Shaping a minibinder against Bacteroides RecX

The starting design was a 66-residue helical minibinder that lay against the regulatory protein RecX from Bacteroides mainly through its second helix, with support from its third.

Target sequence, possibly a single domain: MKGKISVDEALNQVASYCSIAERCKSDIEKKLSMWELDKEDLNSIFEYLEKENFLNESRYASAYVNDKYRFAKWGKKKIAQSLYLKGLDNNMIQESLRTIDKDVYINNLKSILEVKKRSVKAKNSFELNQKLARFALGRGFEYDDIMHVLPDLEDDY

Starting binder: MDLSPEAEARKEKAIEEGKAAAAAAKSGVEKLEAYGDLQMALEQILKDEGIESDEEVEELVDEIVQ

Co-folded model of the target and the binder:
């Protein structure tokens, strides 16, 4: 069951919500879904948020990409999938991914694989490399990058 | 381990889709990518249930690969 709210009260709450952190359209849709708002009212709320720059999906995508590749050390495929599920346009997603620093990205891949190598159980080097590649693919890294990095991993001390 | 019925259904669906993608793969690279995608999906399902264990996801995928 949805609660009742005036358009002005809903707008004030979602504007405040956007002021706390970057939000994408689907975040705001979820926030608004708790109330009875017709399509006309929803459209006017979104038009206001975009006009007043509370909502900017390009800005959201850039911040999201920067956070995930640098601190979560995700690969581009995982970042793209996450943004796609949030409803962002594919062209916008691809544009934001182009800002990733290649050297940082490859070093992050090496780093996560070196850490993972210490815990992986494998019978031989072929199985080890298959498990490491599968792990990095699951983190959204691409096969070509993975294959370039695998030979350069340092041996455990 | 103690997944909700909804999460268990999601897991079973993800496994079936991963197996189908691996079976349809035309190369070892595509097969490996299918299993990487499966691992990513399973990791998310467990994370949504509050379970953050790479080891549990790896064991699930290892059973499927064998």
């Amino acid at each position: 069951m949805k609660g009742k709210i005036s358009v002005d009260e809903a707008l004030n709450q979602v504007a405040s919500y956007c002021s706390i952190a970057e939000r994408c359209k689907s975040d705001i849709e979820k926030k608004l879904s708790m109330w009875e708002l017709d399509k006309e009212d929803l459209n006017s709320i979104f038009e206001y948020l975009e006009k007043e720059n509370f909502l900017n999906e390009s800005r959201y995508a850039s911040a999201y990409v920067n956070d995930k590749y640098r601190f979560a050390k995700w690969g581009k495929k995982k970042i793209a999938q996450s943004l796609y599920l949030k409803g962002l346009d594919n062209n916008m997603i691809q544009e934001s991914l182009r800002t990733i620093d290649k050297d940082v990205y490859i070093n992050n891949l090496k780093s996560i694989l070196e850490v993972k190598k210490r815990s992986v159980k494998a019978k031989n080097s072929f199985e080890l490399n298959q498990k490491l590649a599968r792990f990095a693919l699951g983190r959204g890294f691409e096969y070509d990058d993975i294959m370039h990095v695998l030979p350069d991993l340092e041996d455990d001390y | 381990m103690d997944l909700s019925p909804e999460a268990e259904a999601r897991k079973e669906k993800a496994i079936e889709e991963g197996k189908a993608a691996a079976a349809a793969a035309k190369s070892g690279v595509e097969k490996l990518e299918a299993y990487g995608d499966l691992q990513m999906a399973l990791e998310q399902i467990l994370k949504d249930e509050g379970i953050e264990s790479d080891e549990e996801v790896e064991e699930l995928v290892d059973e499927i690969v064998q």

On the binder's second helix, V29, L32, E33, Y35 and M40 rested against a target surface formed by K78, R134, L137, G138 and Y143, while Q39 hydrogen-bonded to R134. The binder's D37, E43, D54, E58 and D62 formed salt bridges with target lysines and arginines. All structures and binding effects described here were computed, and would need experiments to confirm them.

Round 1 changed the binder's Q to A at position 39, and the variant was predicted to bind equally well. Alanine gave up the hydrogen bond to the target's R134 and only grazed G138, apparently at little cost. The starting design remained the current lead.

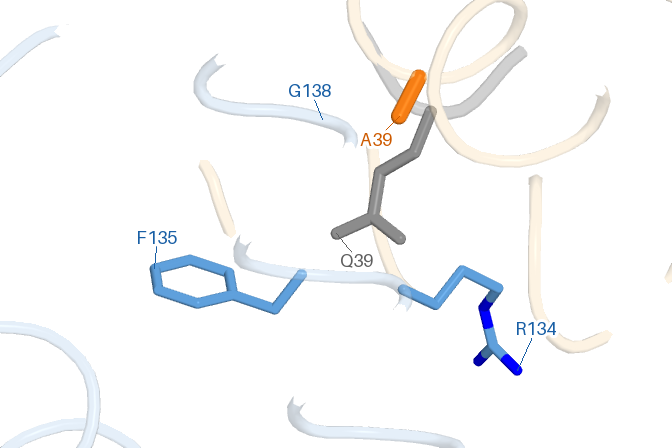
Q to A at position 39 near the target's R134, F135 and G138, with the old side chain gray, the new one orange and target residues blue. Only one of the repeated predictions is pictured each time, with dashes for its possible hydrogen bonds; only those that persist from model to model count as bonds in the text.

In round 2, K to E at position 47 boosted predicted binding. The lysine had made no lasting contact, and the glutamate merely brushed the target's W74. An acid may have better suited this positively charged surface. The mutation was kept.

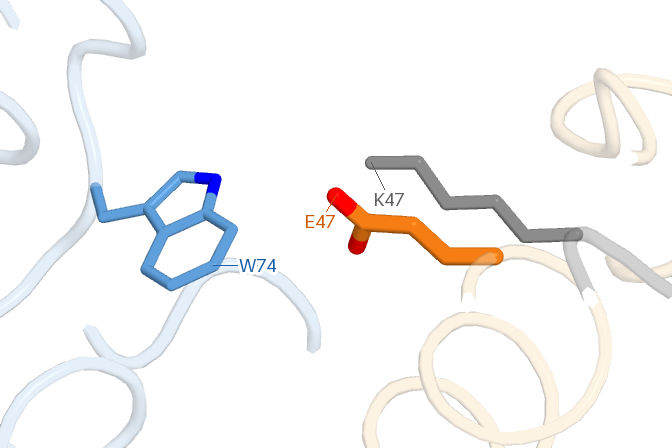
K to E at position 47, with the target's W74.

Round 3 tried M to R at position 40, a probable impairment. Methionine had lain against the target's K78 and G138, whereas the arginine variant could not be placed reliably. A positive charge beside K77 and K78 was plausibly unwelcome, and the mutation was dropped.

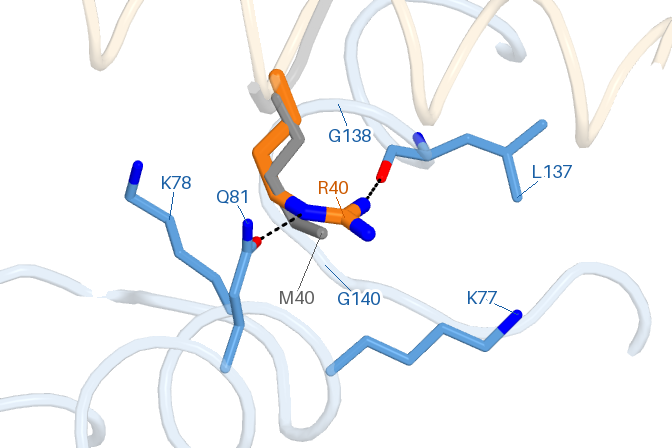
M to R at position 40, with the target's K77, K78, Q81 and G138.

In round 4, the variant with Q to V at position 44 behaved as a greatly improved binder in the model. Glutamine had hardly reached the target's K78, but valine nestled against K78, Q81 and S82. Elsewhere, the binder's R10, E33 and Q39 gained contacts with L85, Y143 and G138, respectively. A compact nonpolar group seemed to seat the helix better, and this variant became the current lead.

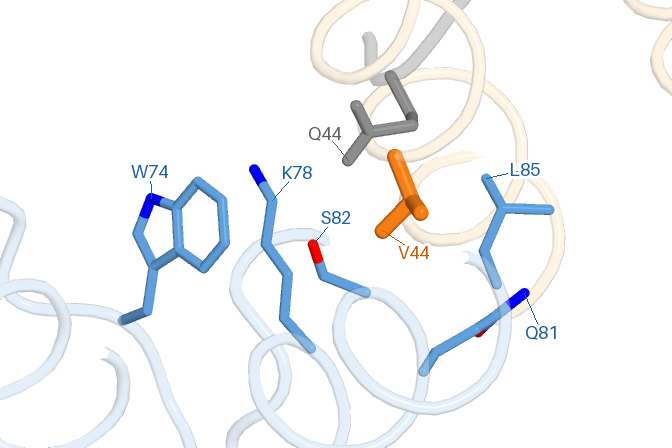
Q to V at position 44, with the target's K78, Q81 and S82.

Round 5, E to D at position 12, was classed as neutral for predicted affinity. Neither acid engaged the target from this site on the first helix, and the mutation was not kept.

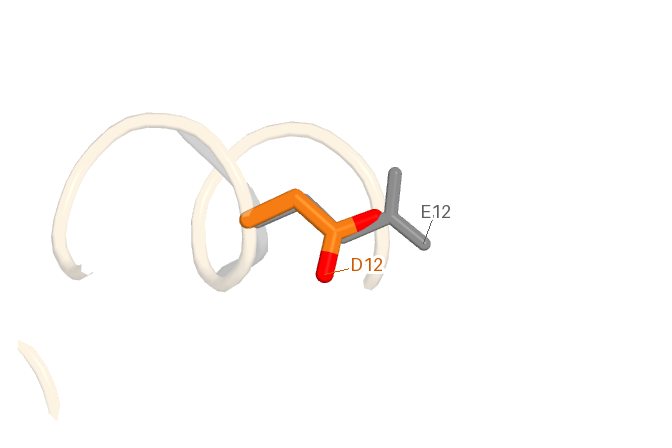
E to D at position 12, with no target residue close enough to draw.

Round 6 returned to Q to A at position 39, and the variant was expected to bind far worse than the current lead. Glutamine now lay against the target's G138 besides bonding to R134, while alanine only skimmed G138. The binder's E58 also lost a backbone hydrogen bond to R134. The mutation was discarded, and the contrast with round 1 suggested that Q39 mattered more in the newly seated interface.

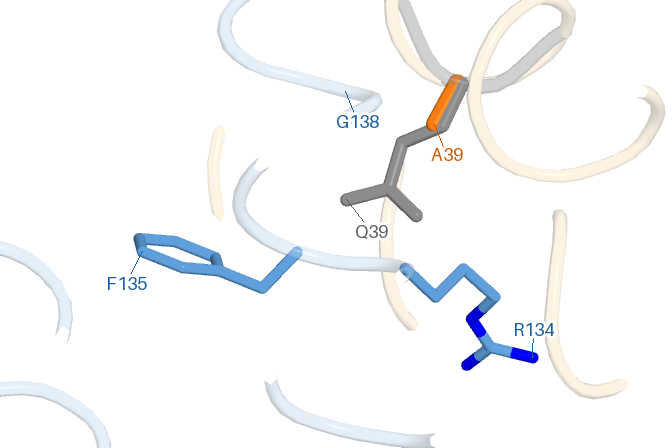
Q to A at position 39, with the target's R134, F135 and G138.

In round 7, E to Q at position 49 left predicted binding about as it was. Neither side chain held on to the target, so this charge appeared dispensable. The current lead stood.

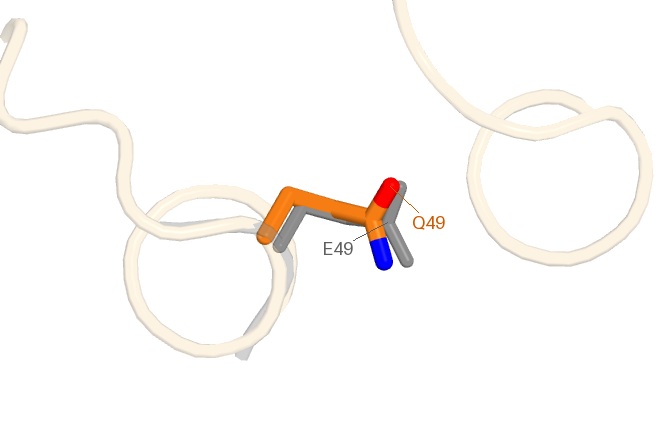
E to Q at position 49, with no target residue within drawing range.

Round 8 tried L to Y at position 32, probably a severe impairment. Leucine had fitted against the target's R134, L137 and Y143, whereas tyrosine lay against Q130 and hydrogen-bonded to it. The binder also lost E33's contact with L137 and E58's backbone bond to R134. The ring was likely too bulky for the site, and it was rejected.

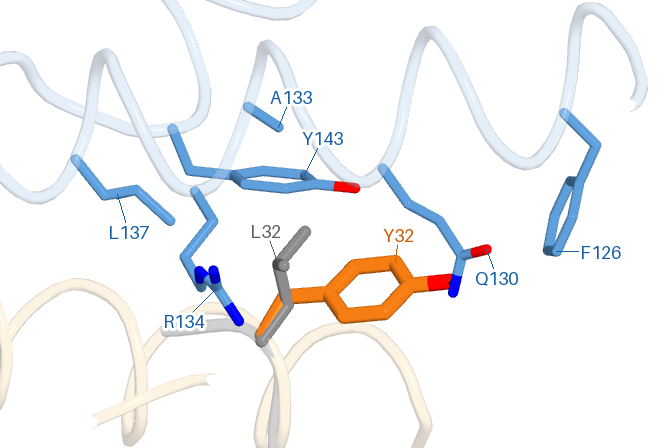
L to Y at position 32, with the target's Q130, R134, L137 and Y143.

In round 9, the variant with L to V at position 32 was modelled as roughly equivalent to the current lead. Valine traded leucine's partners for the target's Q130 and A133, suggesting that a smaller aliphatic group could settle where tyrosine could not. Leucine stayed.

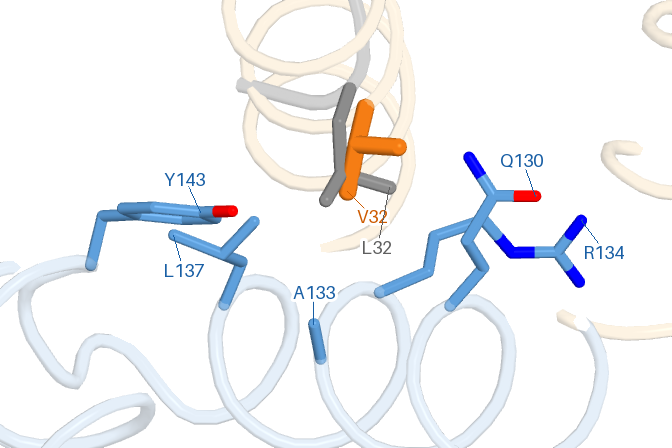
L to V at position 32, with the target's Q130, A133, R134 and L137.

Round 10, M to V at position 40, was computed to be affinity-neutral. Methionine by now spanned the target's K77, K78, Q81, G138 and G140, and valine retained K78, Q81 and G138. The binder's L32 and E33 let go of L137, and Q39 lost its bond to R134, but a new salt bridge from D48 to the target's K30 may have compensated. Methionine was retained.

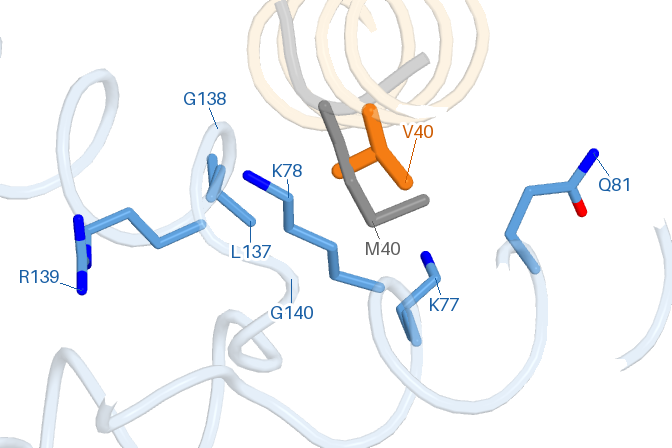
M to V at position 40, with the target's K77, K78, Q81, G138 and G140.

With F in place of M at position 40 in round 11, the binder was predicted to bind worse. The pose shifted, and the ring met the target's W74, K78 and R139. The binder's E33, E55 and D62 gained salt bridges, but D37 lost its bridge to K77, and R10 and E33 parted from L85 and Y143. The rigid ring apparently did not fit methionine's space, and it was not kept.

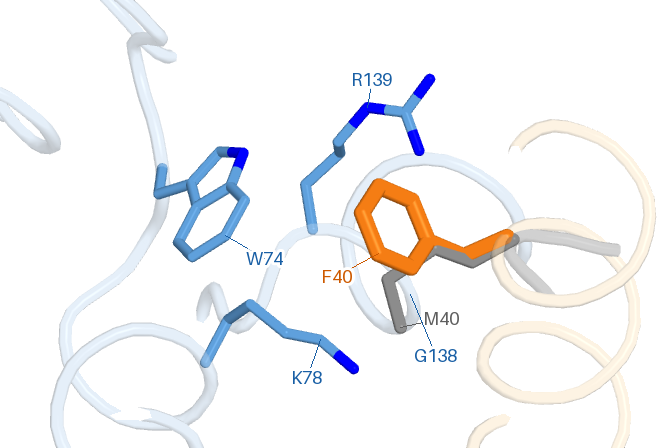
M to F at position 40, with the old binder laid onto the new pose and the target's W74, K78, G138 and R139.

In round 12, G to T at position 36 sharply reduced predicted binding. Glycine had lightly touched the target's R134, L137 and G138. Threonine pressed against R134 and L137, but the binder's Q39 lost R134 and G138, and E33 lost Y143, despite new contacts for V44 and D48. The side chain probably acted as a wedge, and glycine stayed.

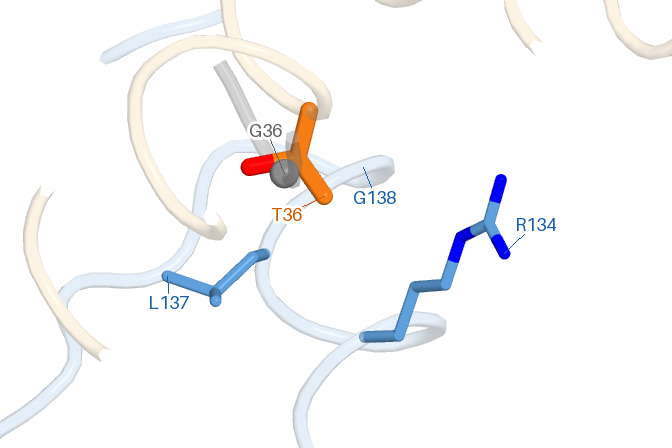
G to T at position 36, with the target's R134, L137 and G138.

Round 13 tried I to T at position 45, which probably made little difference. Threonine lost isoleucine's faint contact with the target's L85, seemingly a minor one. The current lead was unchanged.

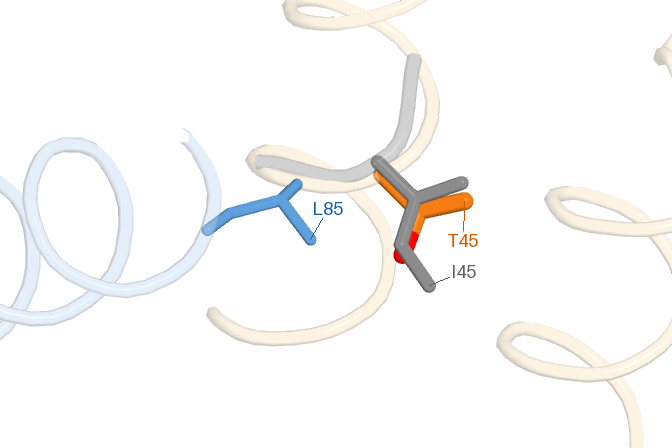
I to T at position 45, with the target's L85.

In round 14, the variant with S to A at position 53 behaved as an improved binder in the model and became the current lead. Neither residue at this loop position engaged the target, so the contacts did not explain the gain.

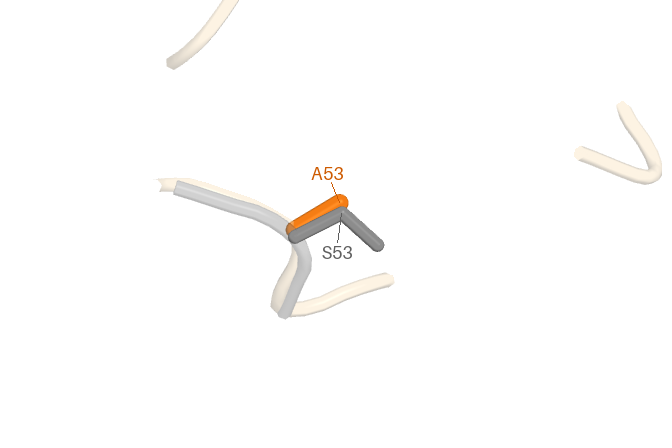
S to A at position 53, with no target residue near enough to show.

Round 15 revisited E to Q at position 49, again classed as neutral for predicted affinity and set aside. The position still did not engage the target. The binder's E47 lost a salt bridge it had acquired with the target's K68, without evident cost.

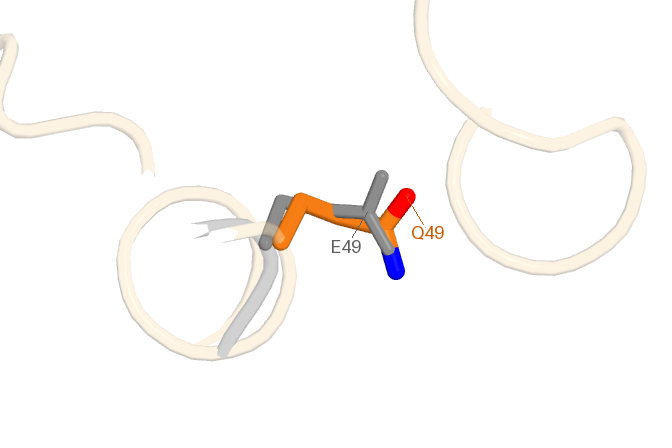
E to Q at position 49, with no target residue close enough to draw.

With Y to L at position 35 in round 16, the binder was expected to bind worse. Both residues lay against the target's R134, and the binder's E47 switched its salt bridge from K68 to K78. A flat aromatic ring may have covered the arginine better than leucine did, and tyrosine stayed.

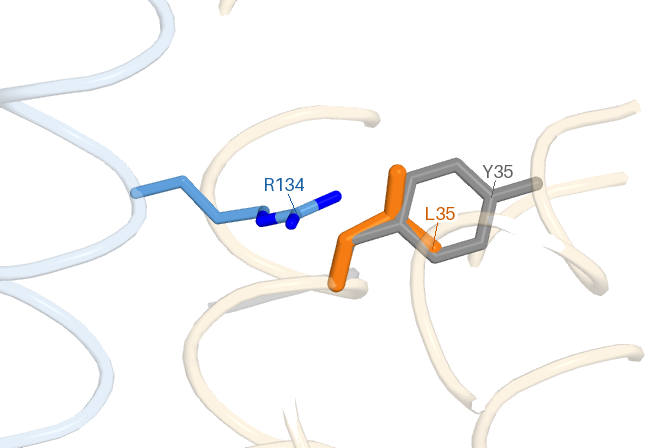
Y to L at position 35, with the target's R134.

In round 17, L to A at position 46 strengthened predicted binding and was carried forward. Neither residue made a lasting contact with the target, leaving the cause unclear, although an effect on the binder's own helix packing was possible.

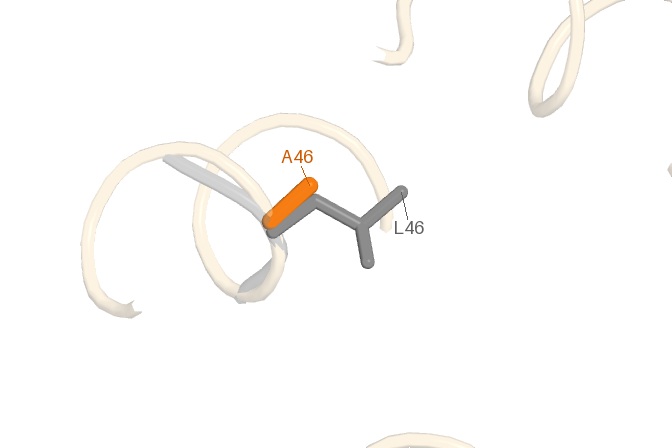
L to A at position 46, with no target residue within drawing range.

Round 18 tried E to S at position 58, a probable impairment. Serine preserved the backbone hydrogen bond to the target's R134 and added another bond to it, but gave up the salt bridge with K116. The long, charged side chain seemed more valuable, so glutamate stayed.

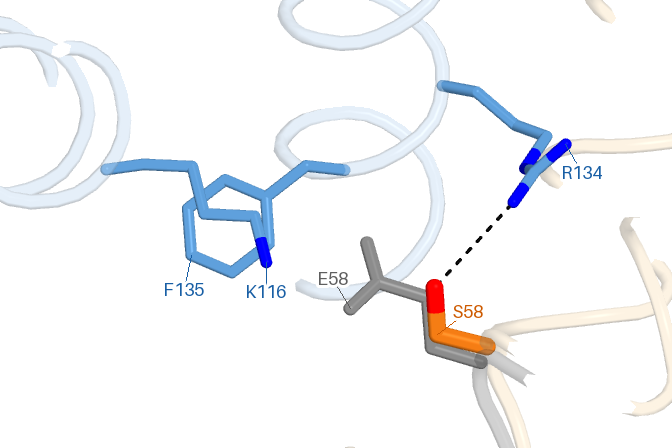
E to S at position 58, with the target's K116, R134 and F135.

In round 19, the variant with G to V at position 36 was modelled as a badly compromised binder and was rejected. Glycine had sat close to the target's R134, L137 and G138, but with valine no dependable pose emerged. As with threonine, a branched side chain probably lacked room.

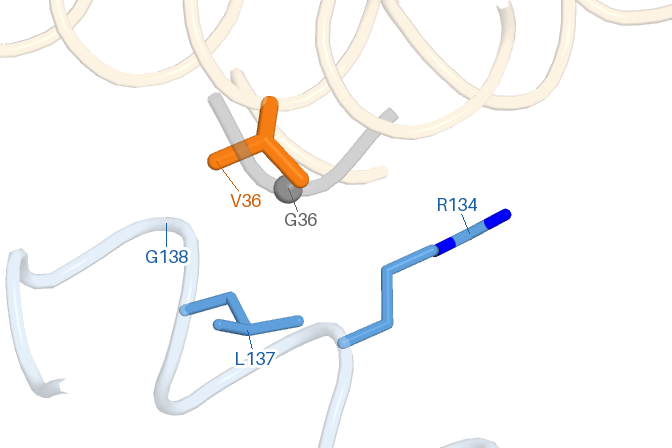
G to V at position 36, with the target's R134, L137 and G138.

The best design was therefore the lead from round 17, carrying K to E at position 47, Q to V at 44, S to A at 53 and L to A at 46. It was predicted to bind far better than the start, with a confidently modelled interface. In it, E47 met the target's Y64, K68 and W74, and the neighbouring D48 met L85 and K86.

Final binder: MDLSPEAEARKEKAIEEGKAAAAAAKSGVEKLEAYGDLQMALEVIAEDEGIEADEEVEELVDEIVQ

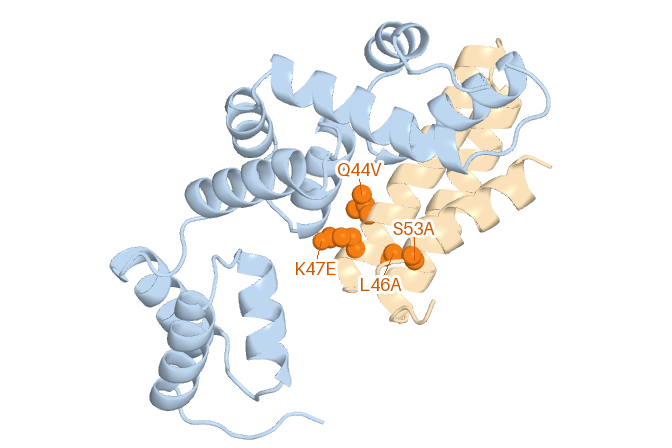
The final complex, with the target pale blue, the binder pale orange and side chains that differ from the start as orange spheres.

Overall, the predictions favored a closely seated helix flanked by acids. Along that helix, the binder did best with glycine at 36, compact nonpolar valine at 44 against the target's K78, Q81 and S82, and leucine or valine at 32 and methionine or valine at 40. Beside the target's R134, tyrosine was preferred at binder position 35, as was glutamine at 39 once V44 was present. Glutamate was favored at 47 and 58, while the untested D37, E43, D48, D54 and D62 also paired with the target's basic residues. Alanine at 46 and 53 helped for reasons the contacts did not reveal. The predictions argued against branched side chains at 36, aromatic rings at 32 or 40, positive charge at 40 or 47, and trading the acid at 58 for a short polar group.